# Designing a nanobody against a bacterial PIN domain-containing protein

The target is a bacterial PIN domain-containing protein: MIYPTLTSIPDNADVLLDANIFIYAFAQKSSECLDLLKRCANEEVVGITTLEVVNEATHRLMLAEALDKGFITKGTADQLKKQRAKIPSLTNYWTSVSTIFQMNLLVLESDKQRLYQAHNIRSQYGLLTNDSLIIAAAMEYGIKLLATNDTDDMGTIPMISIYKPSDI

The starting nanobody, numbered sequentially rather than by an antibody scheme, is: QVKLQESGGGLVQPGGSLRLSCASSVPISDFYRMGWYRQAPGKQRELVAGIYAGGKALYADSVKGRFTISRDDAKNTVFLQMNSLTTEDTAVYYCNARDEDTDSETAYWGQGTQVTVSS

Here is the predicted structure of the unmutated complex.
């Protein structure tokens, strides 16, 4: 299945952003992801995300920095745990995460109701925990557009329109 | 033809409250999302609060806990209750409505209402 690209997201659309959009933008792996974030910052698109997504992006960017600095050889949490003394020297990931808070994004709060709905979604569609929380947020608010590179898992969800980076 | 009419703006002291209203010429249940944007002099227009057809609301971080968006479908009206106002809330406030989720070029705008917070 071919998904529309991020560049085709209409102006003024309400779009939910998955963690890989932030990760690919800040790791400089996708100009489409970076451009989408710029459109959000410029109020050309209503960019929406969740605290869970921001936390996932934080985790992944931390590991990426540790890998880039040679503290670990695979981007795994297990390896970084063995290098605990080096964690305080990781700073670049927080600069990236702090930038998220300056991009005029609307960050949805979390509550117990979303956890219950995420369980129903996992039972129905077989998503993992983080993906089920994103879909639960979309269904809770009625947000129909999702920007993500994770089409293998998310592509089966009805009523959700996926836009995918084409430059990955 | 969709028309949005704002009211309730004005001059208020810091710490004060205002309630903005936006009356729609068509049923607001027809809209995917309604909301309020604001634009201060020399700044970009920003989304302040939105409310979806199902009643869920979202807020910019700068107004969370101080502003409340609500809807009255029987009156075809959306409200913005603004409490604990500061000078940084001074702006023209625009009502906005969108009737599509994927072709959002069809957006409707009110004329704007001035909110001025000054001592």
């Amino acid at each position: 299945m071919i998904y529309p690209t991020l560049t085709s997201i209409p102006d003024n659309a309400d779009v939910l952003l998955d963690a890989n959009i932030f990760i690919y933008a800040f790791a400089q792996k996708s100009s489409e992801c970076l451009d989408l974030l710029k459109r959000c910052a410029n109020e050309e698109v209503v960019g929406i995300t969740t605290l869970e997504v921001v936390n996932e992006a934080t985790h992944r960017l931390m590991l990426a920095e540790a890998l880039d600095k040679g503290f670990i050889t695979k981007g795994t949490a297990d390896q970084l745990k063995k290098q605990r003394a080096k964690i305080p020297s990781l700073t670049n990931y927080w600069t990236s995460v702090s930038t998220i808070f300056q991009m005029n994004l609307l960050v949805l709060e979390s509550d117990k109701q979303r956890l219950y709905q995420a369980h129903n979604i996992r039972s129905q569609y077989g998503l993992l925990t983080n993906d089920s929380l994103i879909i639960a947020a979309a269904m809770e608010y009625g947000i129909k557009l999702l920007a993500t590179n994770d089409t293998d898992d998310m592509g089966t969800i009805p009523m959700i329109s996926i836009y995918k980076p084409s430059d990955i | 033809q969709v028309k949005l009419q704002e009211s309730g703006g004005g001059l208020v002291q810091p710490g004060g409250s205002l309630r903005l209203s936006c009356a729609s010429s068509v049923p607001i249940s027809d809209f995917y999302r309604m909301g309020w944007y604001r634009q201060a002099p020399g700044k970009q227009r920003e989304l302040v609060a939105g409310i979806y057809a199902g009643g869920k609301a979202l807020y910019a971080d700068s107004v969370k806990g101080r502003f409340t968006i609500s809807r009255d479908d029987a009156k075809n009206t959306v409200f913005l209750q603004m409490n604990s106002l500061t000078t940084e809330d001074t702006a023209v406030y625009y009502c906005n409505a969108r009737d599509e989720d994927t072709d959002s070029e069809t957006a409707y705008w009110g004329q704007g209402t001035q909110v001025t917070v000054s001592s």

All structures here, and all judgments of whether binding rises, falls or holds, are computed rather than measured.

## E105→V

E105→V, placed in the starting nanobody, seems unfavorable to predicted binding. The binder's E105 lies in CDR3 and has no stable contact with the target. With valine there, the nanobody cannot be placed on the target with confidence, so the contacts do not explain the loss. The starting design remains the parent sequence, the one on which the next mutant is built.

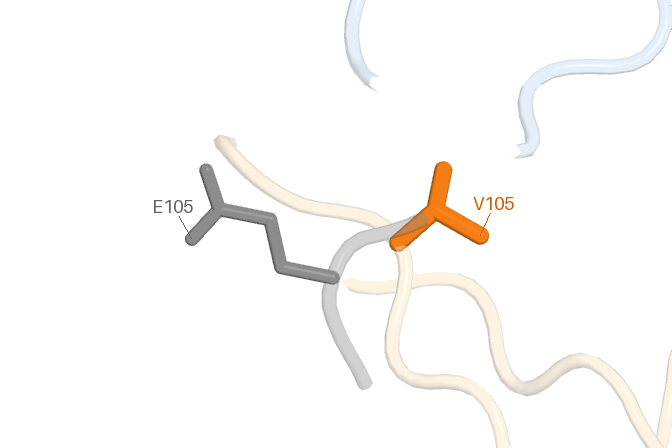
E105→V overlaid on the parent's pose, with the old side chain gray and the new one orange; target residues, blue in the close-ups, are too distant to appear here. These views use one predicted model apiece and draw its polar contacts as dashes; the text follows the consensus of the predictions, so the two can differ.

## G54→T

The predicted effect of G54→T on binding is positive. Glycine at this CDR2 position makes no lasting contact, whereas threonine rests against the target's Y141 and hydrogen-bonds to its backbone. Threonine carries a methyl and a hydroxyl on one short branch, which probably lets it supply both packing and a polar bond at close range. The replacement joins the parent sequence.

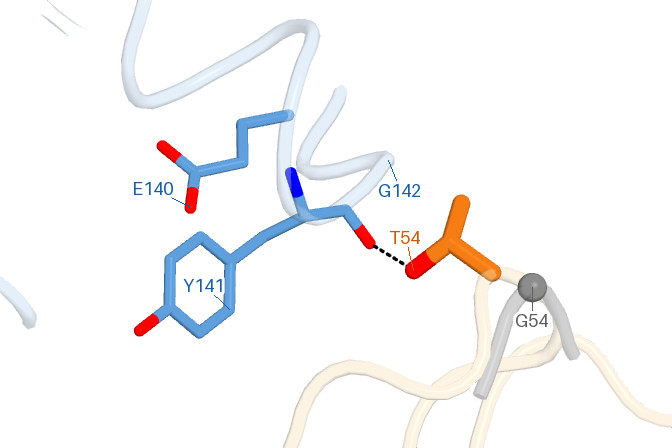
G54→T beside the target's E140, Y141 and G142.

## E100→Q

With E100→Q in place, the target is predicted to be engaged about as well as by the parent sequence. In CDR3, E100 forms a salt bridge with the target's K144. Neutral glutamine gives up the charge pair and instead hydrogen-bonds to K144 through its own backbone. Either the exchange is roughly even or neither interaction is worth much. The parent sequence keeps E100.

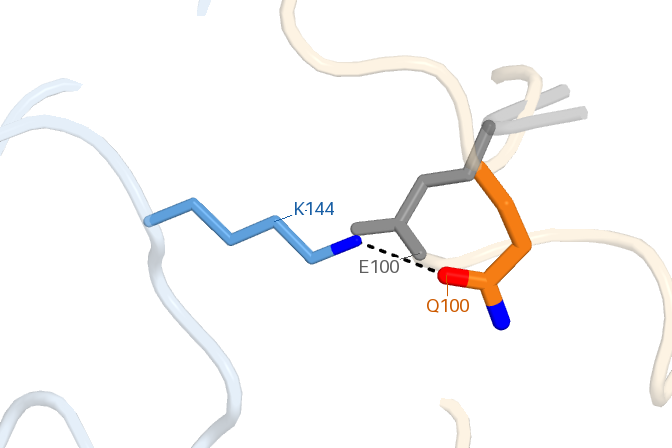
E100→Q beside the target's K144.

## Y52→L + Y59→R + R98→W

For the Y52→L + Y59→R + R98→W mutant, the computed strength of binding shrinks sharply. In the parent sequence, Y52 of CDR2 hydrogen-bonds to the target's D14 and lies against D14, Y141 and I143. R98 of CDR3 forms a salt bridge with the same aspartate and bonds to the backbone of the target's N12. Y59 of CDR2 only grazes the target's L106.

The mutant has no reliable bound structure. Neither leucine nor tryptophan can reproduce the original polar interactions with D14, a plausible cause, although the three replacements cannot be weighed separately. None is kept.

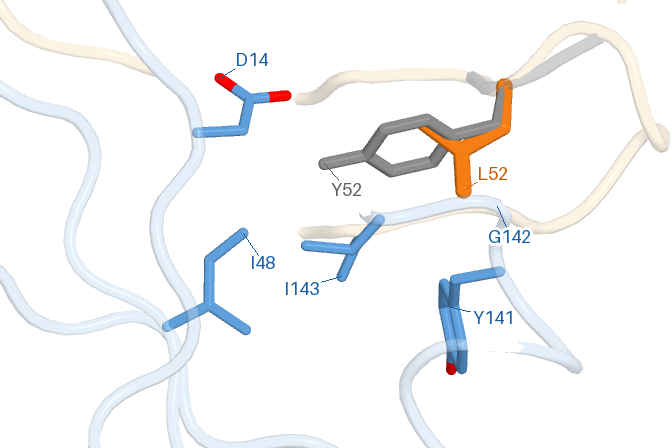
Y52→L overlaid on the parent's pose, among the target's D14, I48, Y141, G142 and I143.

## Y32→W + Y52→L + E100→Y

In the predictions, the Y32→W + Y52→L + E100→Y mutant looks like a far worse binder than the parent sequence. Y32 of CDR1 normally sits against the target's D14 and K144, and tryptophan adds bulk there. Meanwhile, leucine removes the hydroxyl and ring that Y52 offers the target, and tyrosine removes the charge that pairs E100 with K144.

No trustworthy complex emerges. Y52→L is a suspect because it is shared with the previous mutant, but it is tested alone in neither. The parent sequence is unchanged.

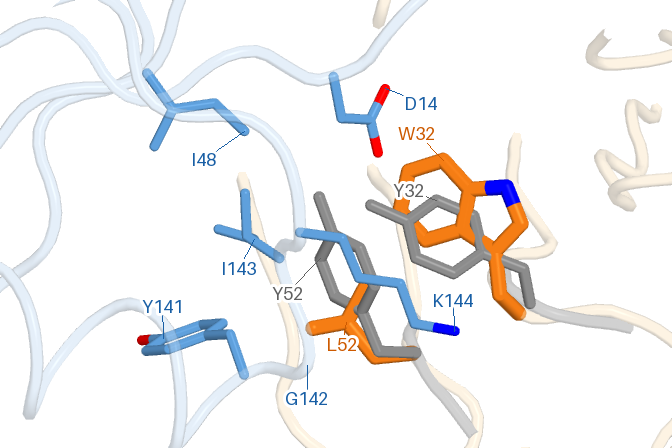
Y52→L and Y32→W overlaid on the parent's pose, near target residues including D14, Y141, I143 and K144.

## T54→R

T54→R shifts modelled binding to the target unfavorably. Arginine at this CDR2 position reaches the backbone of the target's M139 but gives up both of threonine's interactions with Y141. New hydrogen bonds appear elsewhere, from the binder's Y32 to the target's D14 and from the binder's D101 to the K144 backbone, yet they do not compensate.

Taken with the glycine result, this suggests that position 54 benefits from a side chain sized to meet Y141. T54 stays.

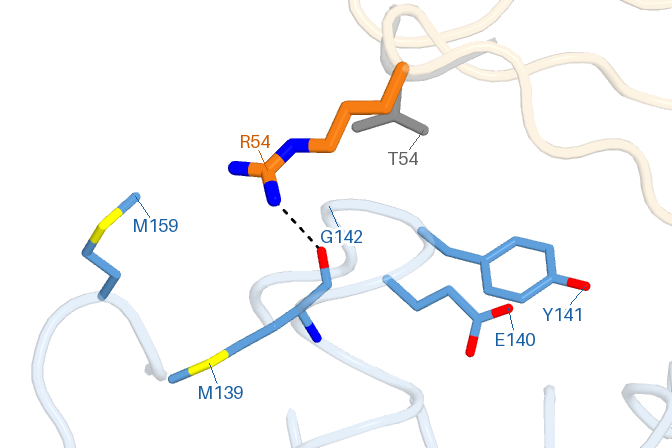
T54→R near the target's M139, E140, Y141, G142 and M159.

## R33→Y

R33→Y, placed in the parent sequence, seems highly unfavorable to predicted binding. R33 of CDR1 forms a salt bridge with the target's D14. Tyrosine can donate a hydrogen bond but has no positive charge, and the mutant finds no convincing position on the target. Because this replacement stands alone, the loss belongs to position 33, and the missing charge pair is the likeliest reason. R33 is retained.

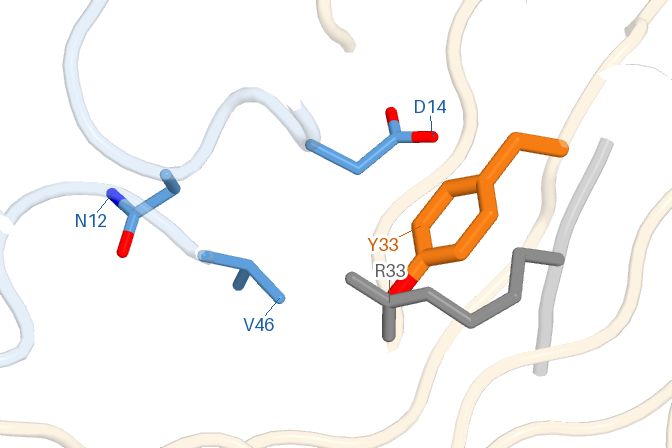
R33→Y near the target's N12, D14 and V46.

## Y32→S + R33→G + Y52→F

The computed effect of Y32→S + R33→G + Y52→F on binding is strongly negative. All three original residues touch the target's D14. Serine removes the ring that lies against D14 and K144, glycine removes the salt bridge, and phenylalanine keeps a ring but lacks the hydrogen-bonding hydroxyl.

The bound arrangement is too uncertain to read. Losing R33 might be enough to account for the result, so it says little about phenylalanine at position 52. The mutant is set aside.

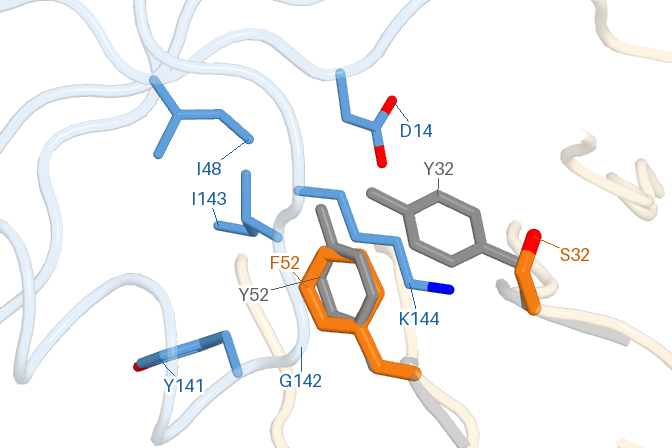
Y52→F and Y32→S overlaid on the parent's pose, near target residues including D14, Y141, I143 and K144.

## Y32→S + K56→A + E105→V

With Y32→S + K56→A + E105→V in place, the target is expected to be engaged worse than by the parent sequence. K56 of CDR2 lies along the target's E140 and Y141 and forms a salt bridge with E140; alanine keeps only the Y141 contact. Serine at position 32 loses hold of the target's D14 and K144. E105, which in this parent touches the target's P10, becomes a valine touching A13.

Elsewhere, the binder's R98 gains contact with A13, but T54 separates from Y141, and the framework residue L47 from the target's V46. The losses apparently outweigh the gains, though no single replacement can be blamed. None is carried forward.

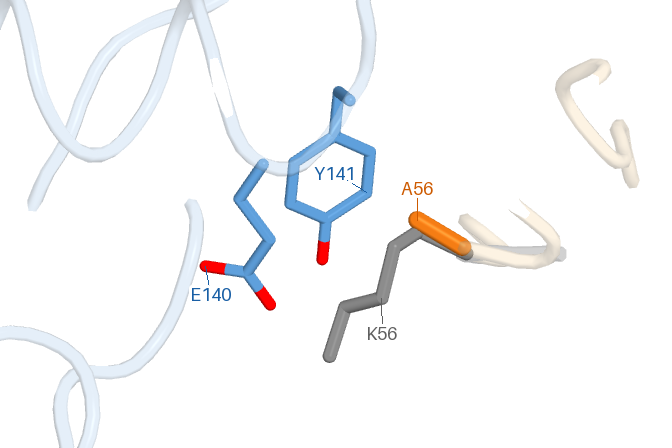
K56→A beside the target's E140 and Y141.

## R98→K

For the R98→K mutant, the predicted strength of binding grows. Lysine at this CDR3 position does what arginine does, forming a salt bridge with the target's D14 and a hydrogen bond to the N12 backbone. These contacts therefore do not explain the gain. One possibility is that lysine's smaller charged tip fits more easily at an aspartate shared with the binder's R33 and Y52. K98 enters the parent sequence.

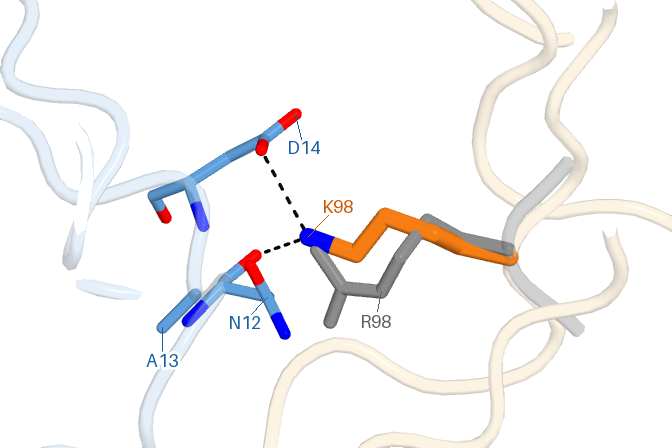
R98→K beside the target's N12, A13 and D14.

## A53→Y + E100→Q + T102→S

As modelled, the A53→Y + E100→Q + T102→S mutant looks like a better binder than the parent sequence. In this parent, none of the three original residues holds a steady contact, not even E100. The new Y53 in CDR2 rests on the target's G142, while in CDR3 Q100 just brushes K144 and S102 makes no persistent contact.

Glycine leaves its backbone exposed, which can suit a flat aromatic ring. That is a reasonable source of the gain, but Y53 is not tested alone and the credit belongs to the set. All three are carried forward.

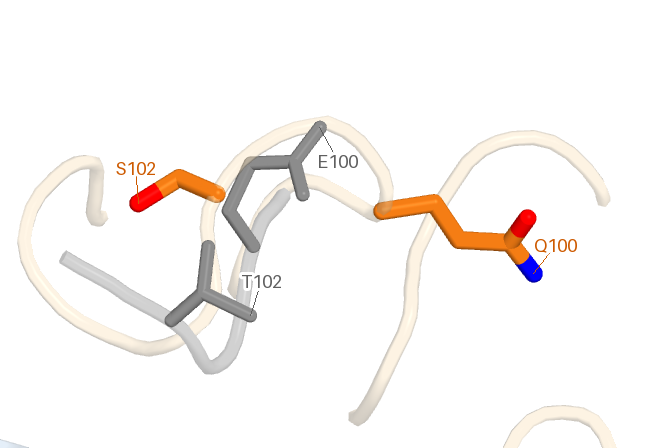
T102→S and E100→Q, with the earlier binder overlaid on the mutant's pose and no target residue near enough to draw.

## L58→H

L58→H shifts predicted binding unfavorably, and by a wide margin. L58 of CDR2 nestles against a hydrophobic patch formed by I48, L106 and L108 on the target's strands. Histidine keeps only L106, and the binder's L47 also loses the target's V46.

The binder gains packing from Y32 to G142, R33 to D14 and K98 to N12, and its E46 no longer sits close to the like-charged E43 of the target, but these changes do not offset the loss. A flat, polar imidazole probably covers the aliphatic patch less well than leucine does. L58 stays.

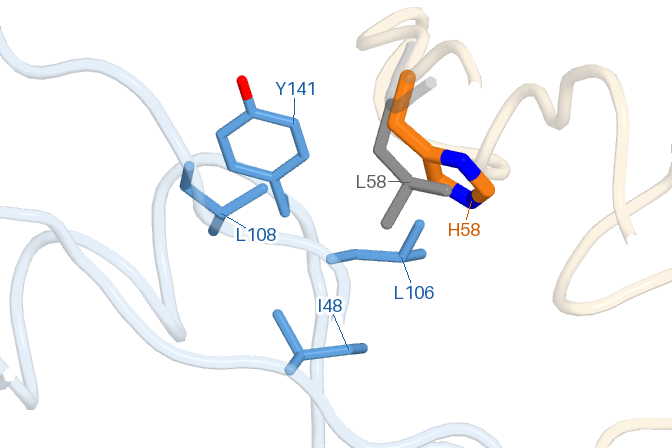
L58→H near the target's I48, L106, L108 and Y141.

## R33→Y + Y53→Q + K98→M

R33→Y + Y53→Q + K98→M seems very unfavorable to computed binding. The parent's R33 and K98 both form salt bridges with the target's D14, and neither replacement is charged. Methionine also cannot make lysine's hydrogen bond to the N12 backbone, and glutamine removes the ring resting on the target's G142.

The mutant cannot be positioned reliably. Since R33→Y is very damaging by itself in an earlier parent, the cost of the other two remains unknown. The parent sequence stands.

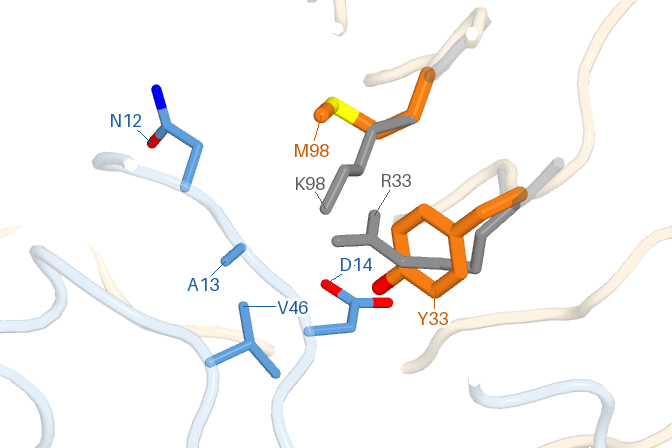
K98→M and R33→Y overlaid on the parent's pose, near the target's N12, A13, D14 and V46.

## E105→V

In the current parent sequence, the predicted effect of E105→V on binding is positive. Glutamate touches the target's P10, whereas valine settles against N12 and A13. The binder's Q100 now meets A13 and D14 and hydrogen-bonds to the D14 backbone. The close approach of like charges between the framework's E46 and the target's E43 also disappears.

The same replacement is unfavorable in the starting design, so its value depends on context. Perhaps the intervening replacements allow CDR3 to lie closer to this target loop, where a compact nonpolar side chain becomes useful. V105 is kept.

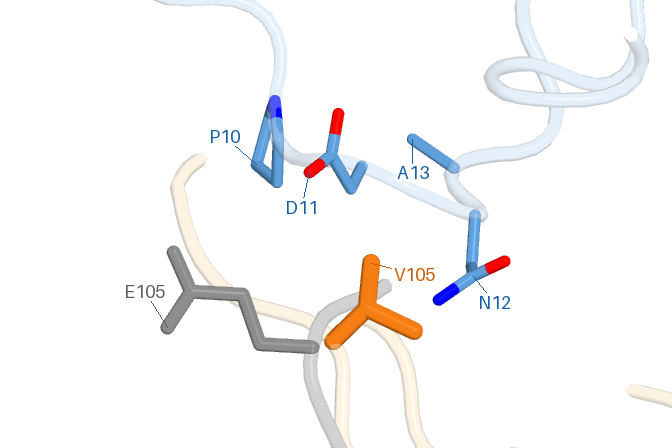
E105→V beside the target's P10, D11, N12 and A13.

## Y52→S + K56→M + K98→Y

With Y52→S + K56→M + K98→Y in place, the target is predicted to be engaged far worse than by the parent sequence. S52 bonds to the backbone of the target's Y141 but loses tyrosine's packing and its bond to D14. M56 still lies along E140 and Y141, without the salt bridge. Y98 touches N12 but forfeits lysine's backbone hydrogen bond and its pairing with D14.

The binder's T54 also leaves Y141 for the E140 backbone, Y32 loses a bond to the K144 backbone, and L58 picks up Y141. The loss of partners for two target acids is a likely cause, though the contributions cannot be separated. None of the three is kept.

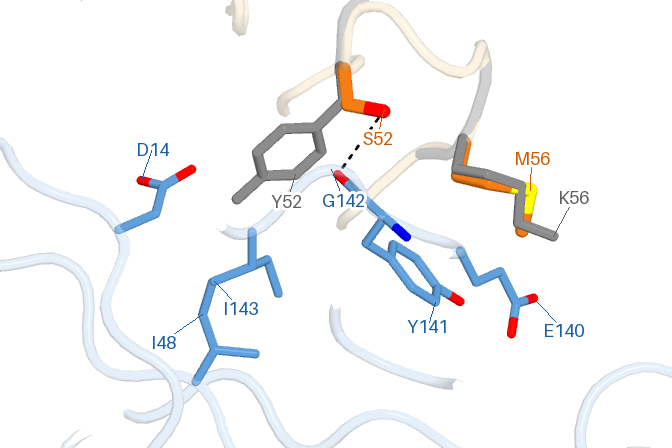
Y52→S and K56→M near the target's D14, I48, E140, Y141, G142 and I143.

## The resulting design

The best design overall carries A53→Y + G54→T + R98→K + E100→Q + T102→S + E105→V and is predicted to bind far better than the starting nanobody, through a confidently modelled interface.

Its sequence is: QVKLQESGGGLVQPGGSLRLSCASSVPISDFYRMGWYRQAPGKQRELVAGIYYTGKALYADSVKGRFTISRDDAKNTVFLQMNSLTTEDTAVYYCNAKDQDSDSVTAYWGQGTQVTVSS

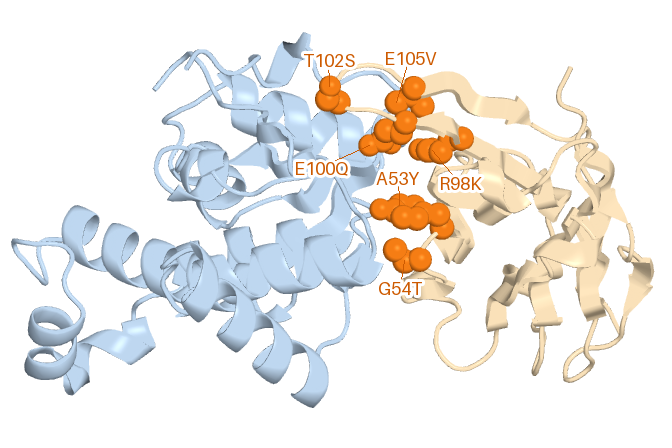
The whole final complex, with the target pale blue, the binder pale orange and the side chains that differ from the start shown as orange spheres.

## What this target wants from a binder

The predictions favor a binder that surrounds the target's D14, with positive charges at positions 33 and 98 and tyrosines at 32 and 52. The evidence is most direct for arginine at 33 and for lysine over arginine at 98; the tyrosines are tested only in combinations. The predictions also favor leucine at 58 against the target's I48, L106 and L108, next to the framework's L47 on V46 and L106.

Along the target's E140 to G142, the favored design offers a lysine at 56 for the acid, a short threonine at 54 for Y141 and an aromatic ring at 53 for G142. Of these, only position 54 is tested alone. Valine at 105 helps in the remodelled binder but not in the starting one.

The changes to avoid are those that strip D14 of its charged and hydrogen-bonding partners, put histidine on the hydrophobic patch, or draw position 54 away from Y141. In these predictions, new contacts elsewhere do not make up for such losses.